A nanobody against pyridoxamine 5'-phosphate oxidase

A lone arginine stood out in the site, on a strand beside a glutamate and close to a loop bearing cysteine and methionine. The target was pyridoxamine 5'-phosphate oxidase from Carnobacteriaceae, possibly a single domain of it, and the binder was a nanobody of 117 residues.

Target sequence: MNLIETYNGILNENNYLALATSVEGEANVRVVNYYENPAVPGILYIRTKNDKQKVVEFTANPVVAFATIIKSKYEYIRVQNAVIERCMEPLSEEIKLAFTKREPNFSEKNEGTVFFAIHFQSVSVTINPTSPALTVKF

Starting nanobody: QVQLVESGGGLVQAGGSLRLSCAASGITVSDNSMAWYRQDPGKQRALVARILLLDITVYDDSVKGRFTISRDNAKNTVHLQMNSLKPEDTAVYYCNAQDQKVLAEYWGQGTQVTVSS

Co-folded model of the target and the binder:
């Protein structure tokens, strides 16, 4: 089994993750769309409106965790101890490619929209409900 | 009030090593995302290496295995150890800091690295 290909396959077949935050011991979670550039493993991108509570939470504590949403197979990626950072604008070409990969008409010129990068050095990959999770490092 | 001061650049032969240093004041390197960028004439600055919270590091593919970013929290300093240098590594290198709380980005004045064959 090629673990990097398995990781990329799960990401490519999914559009959503549950993103967990914690501020002063209070946990929160929401579902977000994610975007990836396969040439840059270990980073996922999201966008949101700058007036959302999650933006306040990312700024207060950028250490986050996530899991991709299970679809028809019991395959998913889980990450602990990721770091989320706001992307500086204008977006780099590398970041724009992540969005255009899924949205060919992507435009970064949306009023009130802000972008974040979720960085991680390893992931836990589950390929079925009965096997131990496998670690992929980048 | 934030200042980033680079040092350690210079002329080196191919295959050699340099260690760049970025002394920071007005910002704490252990609490912020710190990076090294390079700039070629007529081009935008490009990321070389970044170190985030939890010591997550990001490297440009061209420098992986040769360059190492690190920080010295006691001296409030970020380093770039550059090994196995090549002529194409020749550029001005800039220290960068991103303060996520105030959404501010800071740059040093740059240090020239020149690698001769």
């Amino acid at each position: 089994m090629n673990l990097i290909e398995t990781y990329n396959g799960i990401l490519n077949e999914n559009n959503y993750l549950a993103l967990a935050t914690s501020v002063e011991g209070e946990a929160n979670v929401r579902v977000v769309n994610y975007y990836e550039n396969p040439a840059v493993p270990g980073i996922l991108y999201i966008r949101t409106k700058n007036d959302k509570q999650k933006v306040v939470e990312f700024t207060a504590n950028p250490v986050v965790a996530f899991a991709t949403i299970i679809k028809s197979k019991y395959e998913y990626i889980r990450v602990q101890n990721a770091v989320i950072e706001r992307c500086m604008e204008p977006l780099s070409e590398e970041i724009k490619l992540a969005f255009t990969k899924r949205e060919p008409n992507f435009s970064e010129k949306n009023e009130g929209t802000v972008f974040f990068a979720i960085h991680f050095q390893s992931v836990s990959v589950t390929i079925n409900p009965t096997s131990p999770a496998l670690t992929v490092k980048f | 009030q934030v200042q980033l001061v680079e040092s350690g650049g210079g002329l080196v032969q191919a295959g050699g090593s340099l260690r760049l240093s970025c002394a920071a004041s007005g910002i704490t390197v252990s609490d912020n995302s710190m990076a090294w960028y390079r700039q070629d004439p007529g081009k935008q600055r490009a990321l070389v290496a970044r170190i985030l919270l939890l010591d997550i590091t990001v490297y440009d593919d061209s420098v992986k295995g040769r360059f190492t970013i690190s920080r010295d929290n006691a001296k409030n300093t970020v380093h770039l150890q550059m090994n196995s240098l090549k002529p194409e590594d020749t550029a001005v290198y800039y220290c960068n800091a991103q303060d996520q709380k105030v959404l501010a980005e800071y740059w040093g004045q740059g240090t020239q690295v020149t690698v001769s064959s």

Numbering ran sequentially along each chain, without an antibody scheme. All structures were predicted, and every verdict on binding was computed from them rather than measured. Each step mutated the incumbent, the best design up to that point.

Step 1. Leu103Phe replaced a leucine in the binder's CDR3 loop that rested against target Arg86. The short version was that predicted binding improved, and the variant became the incumbent. Phenylalanine kept that contact and reached target Cys87 and Met88, while binder Lys101 gained a hydrogen bond to the backbone of target Thr59. The broad ring probably covered surface that leucine could not span.

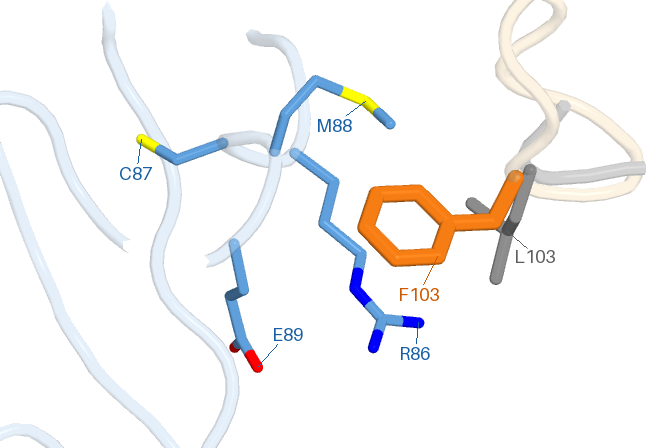
Leu103Phe beside target Arg86, Cys87 and Met88, with the old side chain in gray, the new in orange and target residues in blue. Only one of the repeated predictions is pictured each time, with dashes for its possible hydrogen bonds; the text goes by what most predictions agree on, which may be fewer bonds.

Step 2. Leu54Val shortened a CDR2 side chain that lay on target Val63, Asn81 and Val83. It left the modelled hold far looser and was discarded. Valine only grazed those residues, and the Lys101 hydrogen bond disappeared. Leucine's reach apparently mattered more than the hydrogen bonds that binder Thr57 gained with target Gln121.

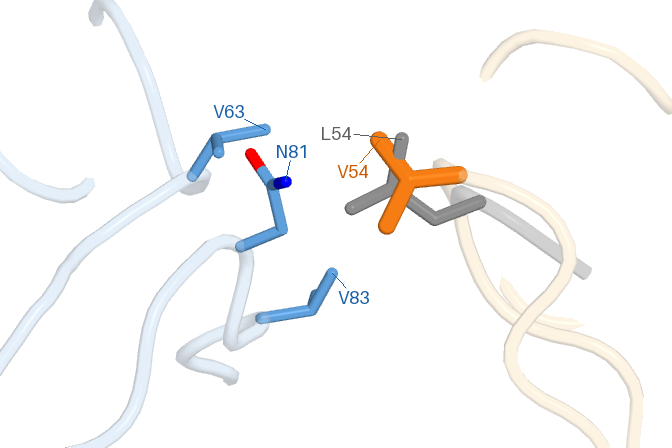
Leu54Val beside target Val63, Asn81 and Val83.

Step 3. Ile56Phe + Phe103Leu enlarged a CDR2 residue seated on target Val83, His119 and Gln121, and removed the ring from Arg86, Cys87 and Met88. In prediction, the pair greatly underperformed the incumbent. Phe56 kept the same partners, but Leu103 reached only Arg86, binder Leu52 left target Val83, and the Lys101 bond was lost. Undoing step 1 probably explained part of the decline, and crowding by Phe56 may have added to it.

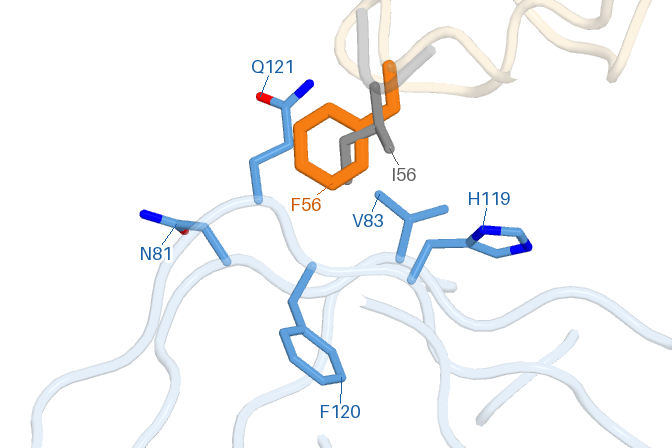
Ile56Phe beside target Val83, His119, Phe120 and Gln121.

Step 4. Asp55Lys + Ile56Val reversed a charge that only brushed target Gln121 and trimmed the isoleucine lying on Val83, His119 and Gln121. Binding dropped sharply in the model, and neither mutation was kept. Lys55 stayed peripheral and Val56 lost Val83; binder Thr57 gained a hydrogen bond to Gln121 as Lys101 lost its own. Poorer hydrophobic packing was a plausible cause, though it could not be separated from the charge reversal.

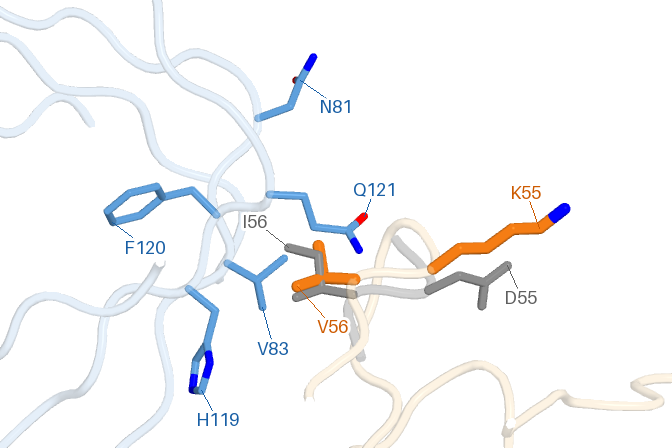
Asp55Lys + Ile56Val near target Val83, His119 and Gln121.

Step 5. Leu52Val + Val58Arg changed a CDR2 leucine touching target Val83, Glu85 and His119, and a valine that scarcely met His119. The variant was predicted to bind more strongly and became the incumbent. Val52 retained the leucine's partners, while Arg58 lay along target Val40 and Ile43 and formed a salt bridge with Glu94. Binder Ile56 also gained target Phe120. The wider footprint may have helped, but neither mutation was tested alone.

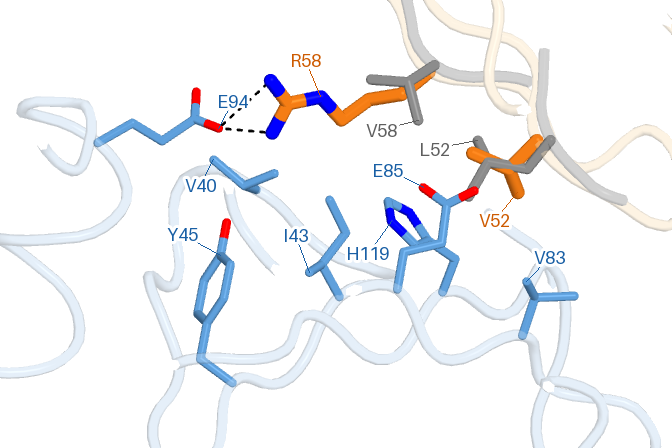
Leu52Val + Val58Arg among target Val40, Ile43, Val83, Glu85, Glu94 and His119.

Step 6. Phe103Arg put a positive charge in place of the ring covering target Arg86, Cys87 and Met88. In short, much worse binding was expected, and phenylalanine stayed. Arg103 touched only Arg86, bringing like charges together, while binder Gln100 lost its packing on Arg86 and binder Glu105 left Met88. Repulsion and lost coverage probably both contributed.

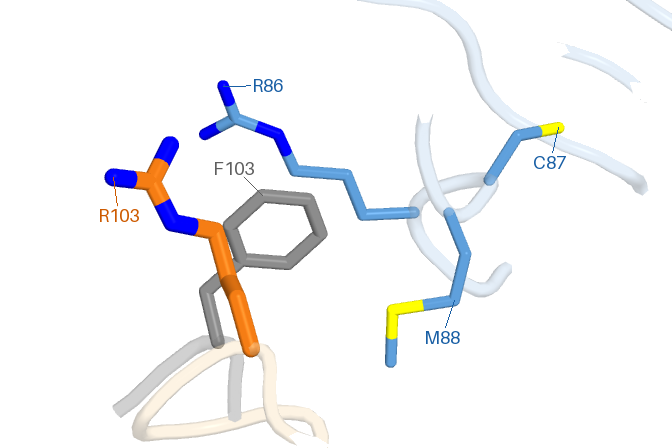
Phe103Arg beside target Arg86, Cys87 and Met88.

Step 7. Phe103Ser exchanged the same ring, spanning target Arg86 to Met88, for a small polar group. The computed grip was far looser than the incumbent's. Serine merely skimmed Arg86 and Met88, binder Gln100 again lost its packing on Arg86, and binder Ser33 lost a hydrogen bond to target Glu85. Since serine carried no charge, losing the ring's surface seemed costly even without repulsion.

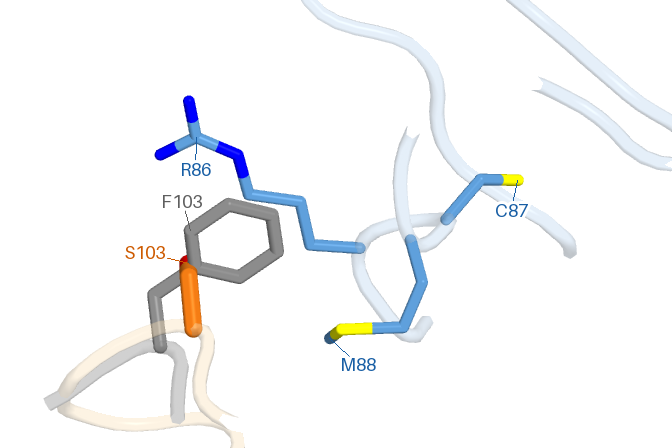
Phe103Ser beside target Arg86, Cys87 and Met88.

Step 8. Gln100Leu replaced a CDR3 glutamine that lay against target Glu85 and Arg86 and hydrogen-bonded to the Arg86 backbone. The variant fell far behind the incumbent in predicted binding. Leucine kept only Glu85, and binder Ser33 lost its bond to that glutamate. A hydrocarbon side chain could not satisfy a polar backbone group, which suggested that the amide was the useful feature.

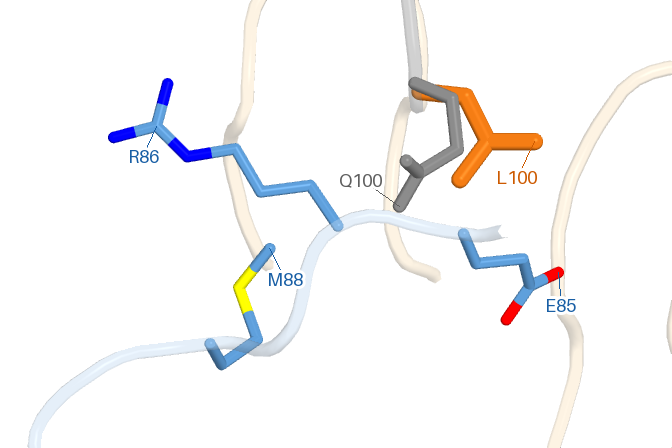
Gln100Leu beside target Glu85, Arg86 and Met88.

Step 9. Leu53Asp placed an acid where a CDR2 leucine met target Pro62 and Val83. Modelled binding fell steeply, and leucine was retained. Aspartate still touched Val83 but lost Pro62. Its carboxylate probably gave up some hydration against this nonpolar surface without finding a partner in return.

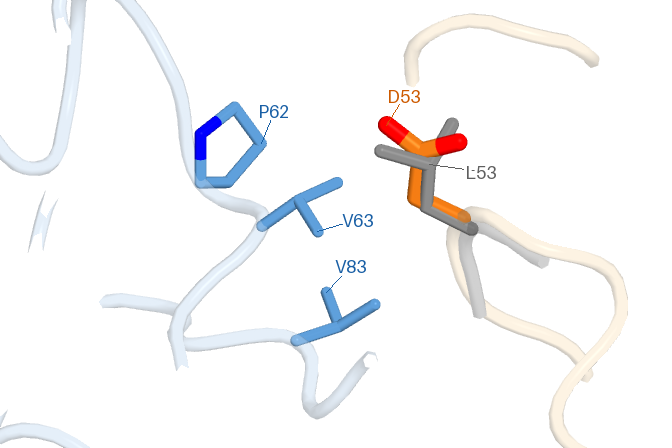
Leu53Asp beside target Pro62, Val63 and Val83.

Step 10. Asp55Thr neutralized the CDR2 residue that made only glancing contact with target Gln121. The variant was expected to bind less strongly and was set aside. Threonine was just as peripheral, so the contacts did not explain the result.

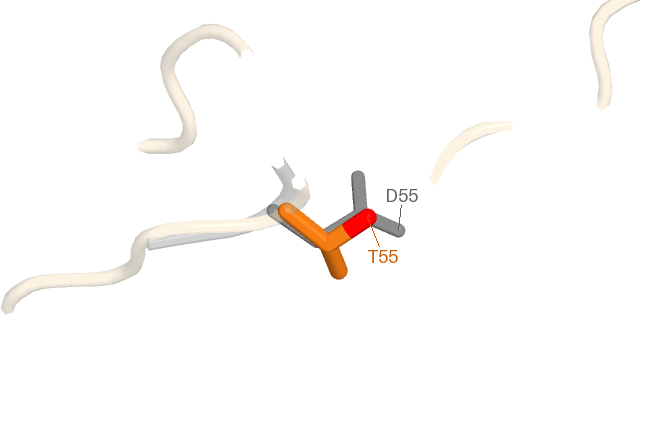
Asp55Thr, with no target residue near enough to be drawn.

Step 11. Arg58Lys + Phe103Tyr altered both the arginine contacting target Val40, Ile43 and Glu94 and the ring over Arg86, Cys87 and Met88. The prediction, in brief, was little or no change, and the incumbent remained. Lysine preserved the packing and salt bridge. Tyrosine lay on Arg86 and Met88 and hydrogen-bonded to the backbone of target Cys87 and Glu89. Both appeared to be adequate substitutes, although opposing effects could have cancelled.

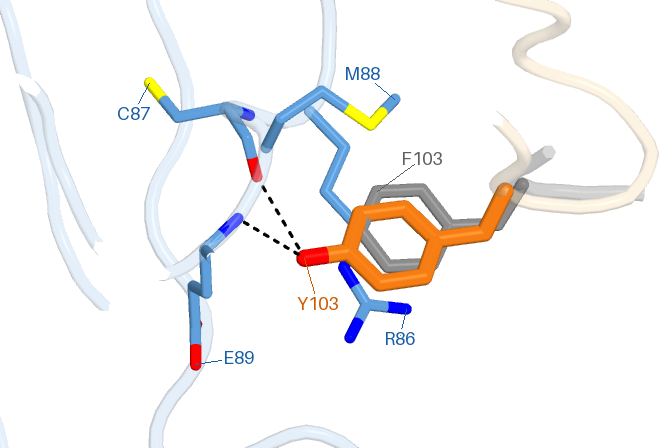
Phe103Tyr beside target Arg86, Cys87, Met88 and Glu89.

Step 12. Phe103Gln substituted a flexible amide for the ring on target Arg86, Cys87 and Met88. It loosened the predicted hold and was not kept. Glutamine hydrogen-bonded to Arg86 and touched Met88, but the binder lost the Ser33 bond to Glu85 and the packing of Gln100 on Arg86 and Glu105 on Met88. The amide seemed to replace the ring only in part, though better than serine or arginine had.

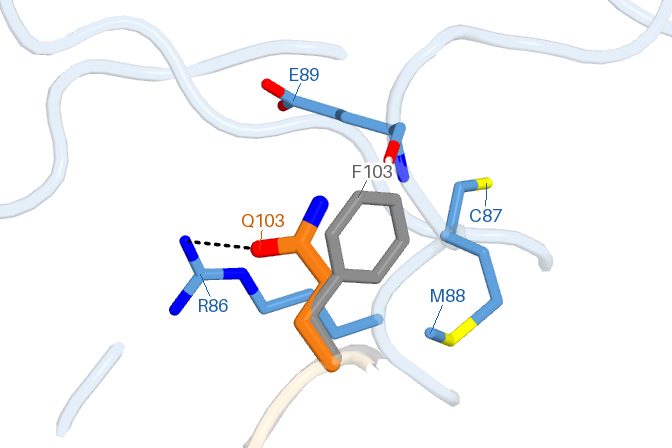
Phe103Gln beside target Arg86, Cys87, Met88 and Glu89, with the old binder laid onto the new pose.

Step 13. Arg58Ala cut back the side chain that lay on target Val40 and Ile43 and paired with Glu94. The variant outperformed the incumbent in prediction and succeeded it. Alanine touched only Ile43, but the binder's framework residues Tyr37 and Leu47 now met Glu94, Tyr37 with a hydrogen bond. Binder Leu53 and Leu54 gave up target Pro62 and Asn81, respectively. The smaller residue probably let the framework approach, an arrangement apparently worth more than the salt bridge.

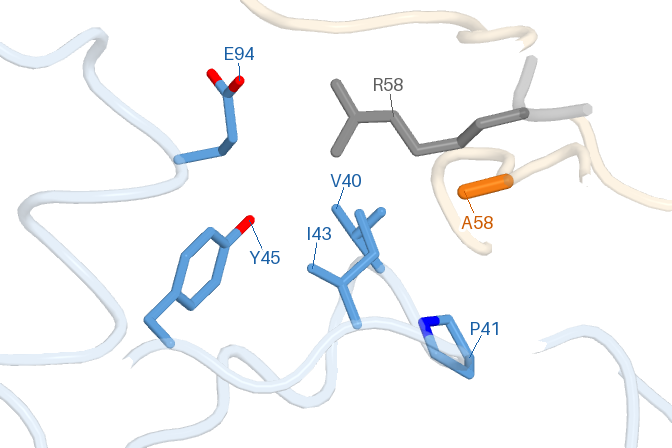
Arg58Ala near target Val40, Ile43 and Glu94.

Step 14. Val52Lys + Phe103Tyr introduced a charge where valine met target Val83, Glu85 and His119, and added a hydroxyl to the ring over Arg86, Cys87 and Met88. Computed binding dropped greatly, and the incumbent stood. The variant could not be placed reliably on the target, so its contacts were unknown. Because tyrosine had been tolerated in step 11, suspicion fell on the long, charged Lys52, though its effect was not isolated.

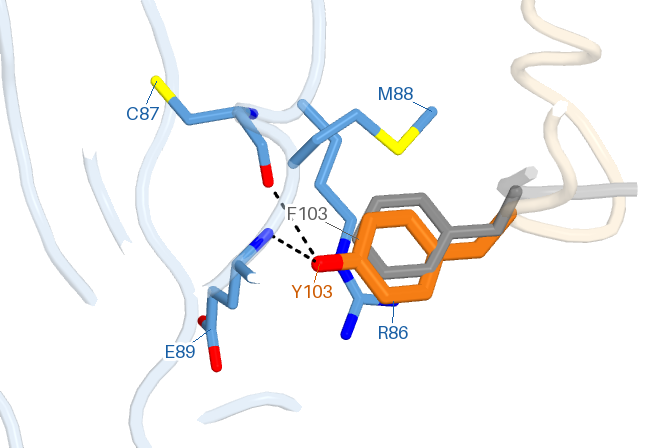
Phe103Tyr with target Arg86, Cys87, Met88 and Glu89.

Step 15. Ala58Gly removed the methyl group touching target Ile43. The variant was predicted to bind less strongly, and alanine stayed. Glycine made no stable contact, and binder Tyr37 and Leu47 lost target Glu94. Binder Arg50 instead paired with Glu94 and met His119, while Leu54 regained Asn81. The methyl group may have seated the binder against Ile43, or steadied a backbone that glycine left too flexible.

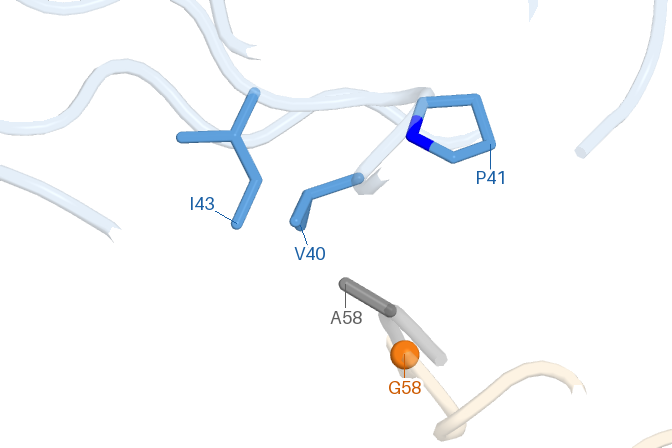
Ala58Gly near target Val40, Pro41 and Ile43.

The best design was therefore that of step 13, which differed from the start by Leu52Val + Val58Ala + Leu103Phe. Its predicted binding was far better than that of the starting nanobody, and its interface was modelled with confidence.

Final nanobody: QVQLVESGGGLVQAGGSLRLSCAASGITVSDNSMAWYRQDPGKQRALVARIVLLDITAYDDSVKGRFTISRDNAKNTVHLQMNSLKPEDTAVYYCNAQDQKVFAEYWGQGTQVTVSS

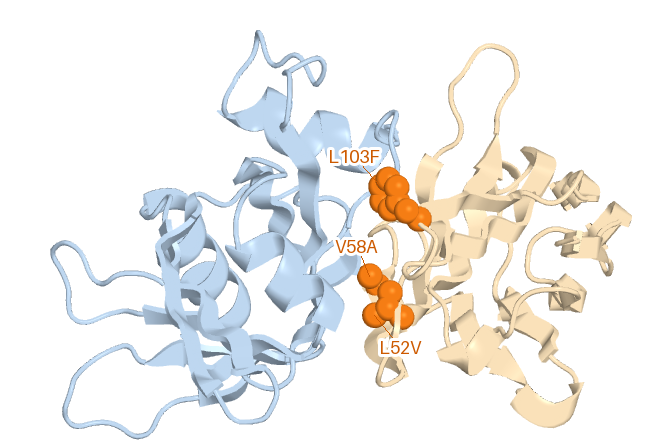
The final complex, with the target in pale blue, the binder in pale orange and side chains differing from the start as orange spheres.

The predictions favored a hydrophobic CDR2 against the target strands around Val63, Val83 and His119. Binder Val52, Leu53, Leu54 and Ile56 carried this patch, all meeting Val83. Shortening Leu54 or making position 53 acidic was costly, as were the paired mutations that resized Ile56 or put lysine at 52. Aspartate was preferred at 55, for reasons the contacts left open.

Over target Glu85 to Met88, the predictions favored glutamine at binder position 100, bonded to the Arg86 backbone, and an aromatic ring at 103. Phenylalanine served there, and tyrosine possibly as well, whereas leucine, glutamine and especially serine and arginine were best avoided.

Near target Ile43, the predictions favored alanine at binder position 58, which supplied a small nonpolar contact and apparently left room for framework Tyr37 and Leu47 to reach target Glu94. Arginine and glycine both fared less well, although each of those designs had a salt bridge to Glu94, so close fit appeared to count for more here than charge pairing.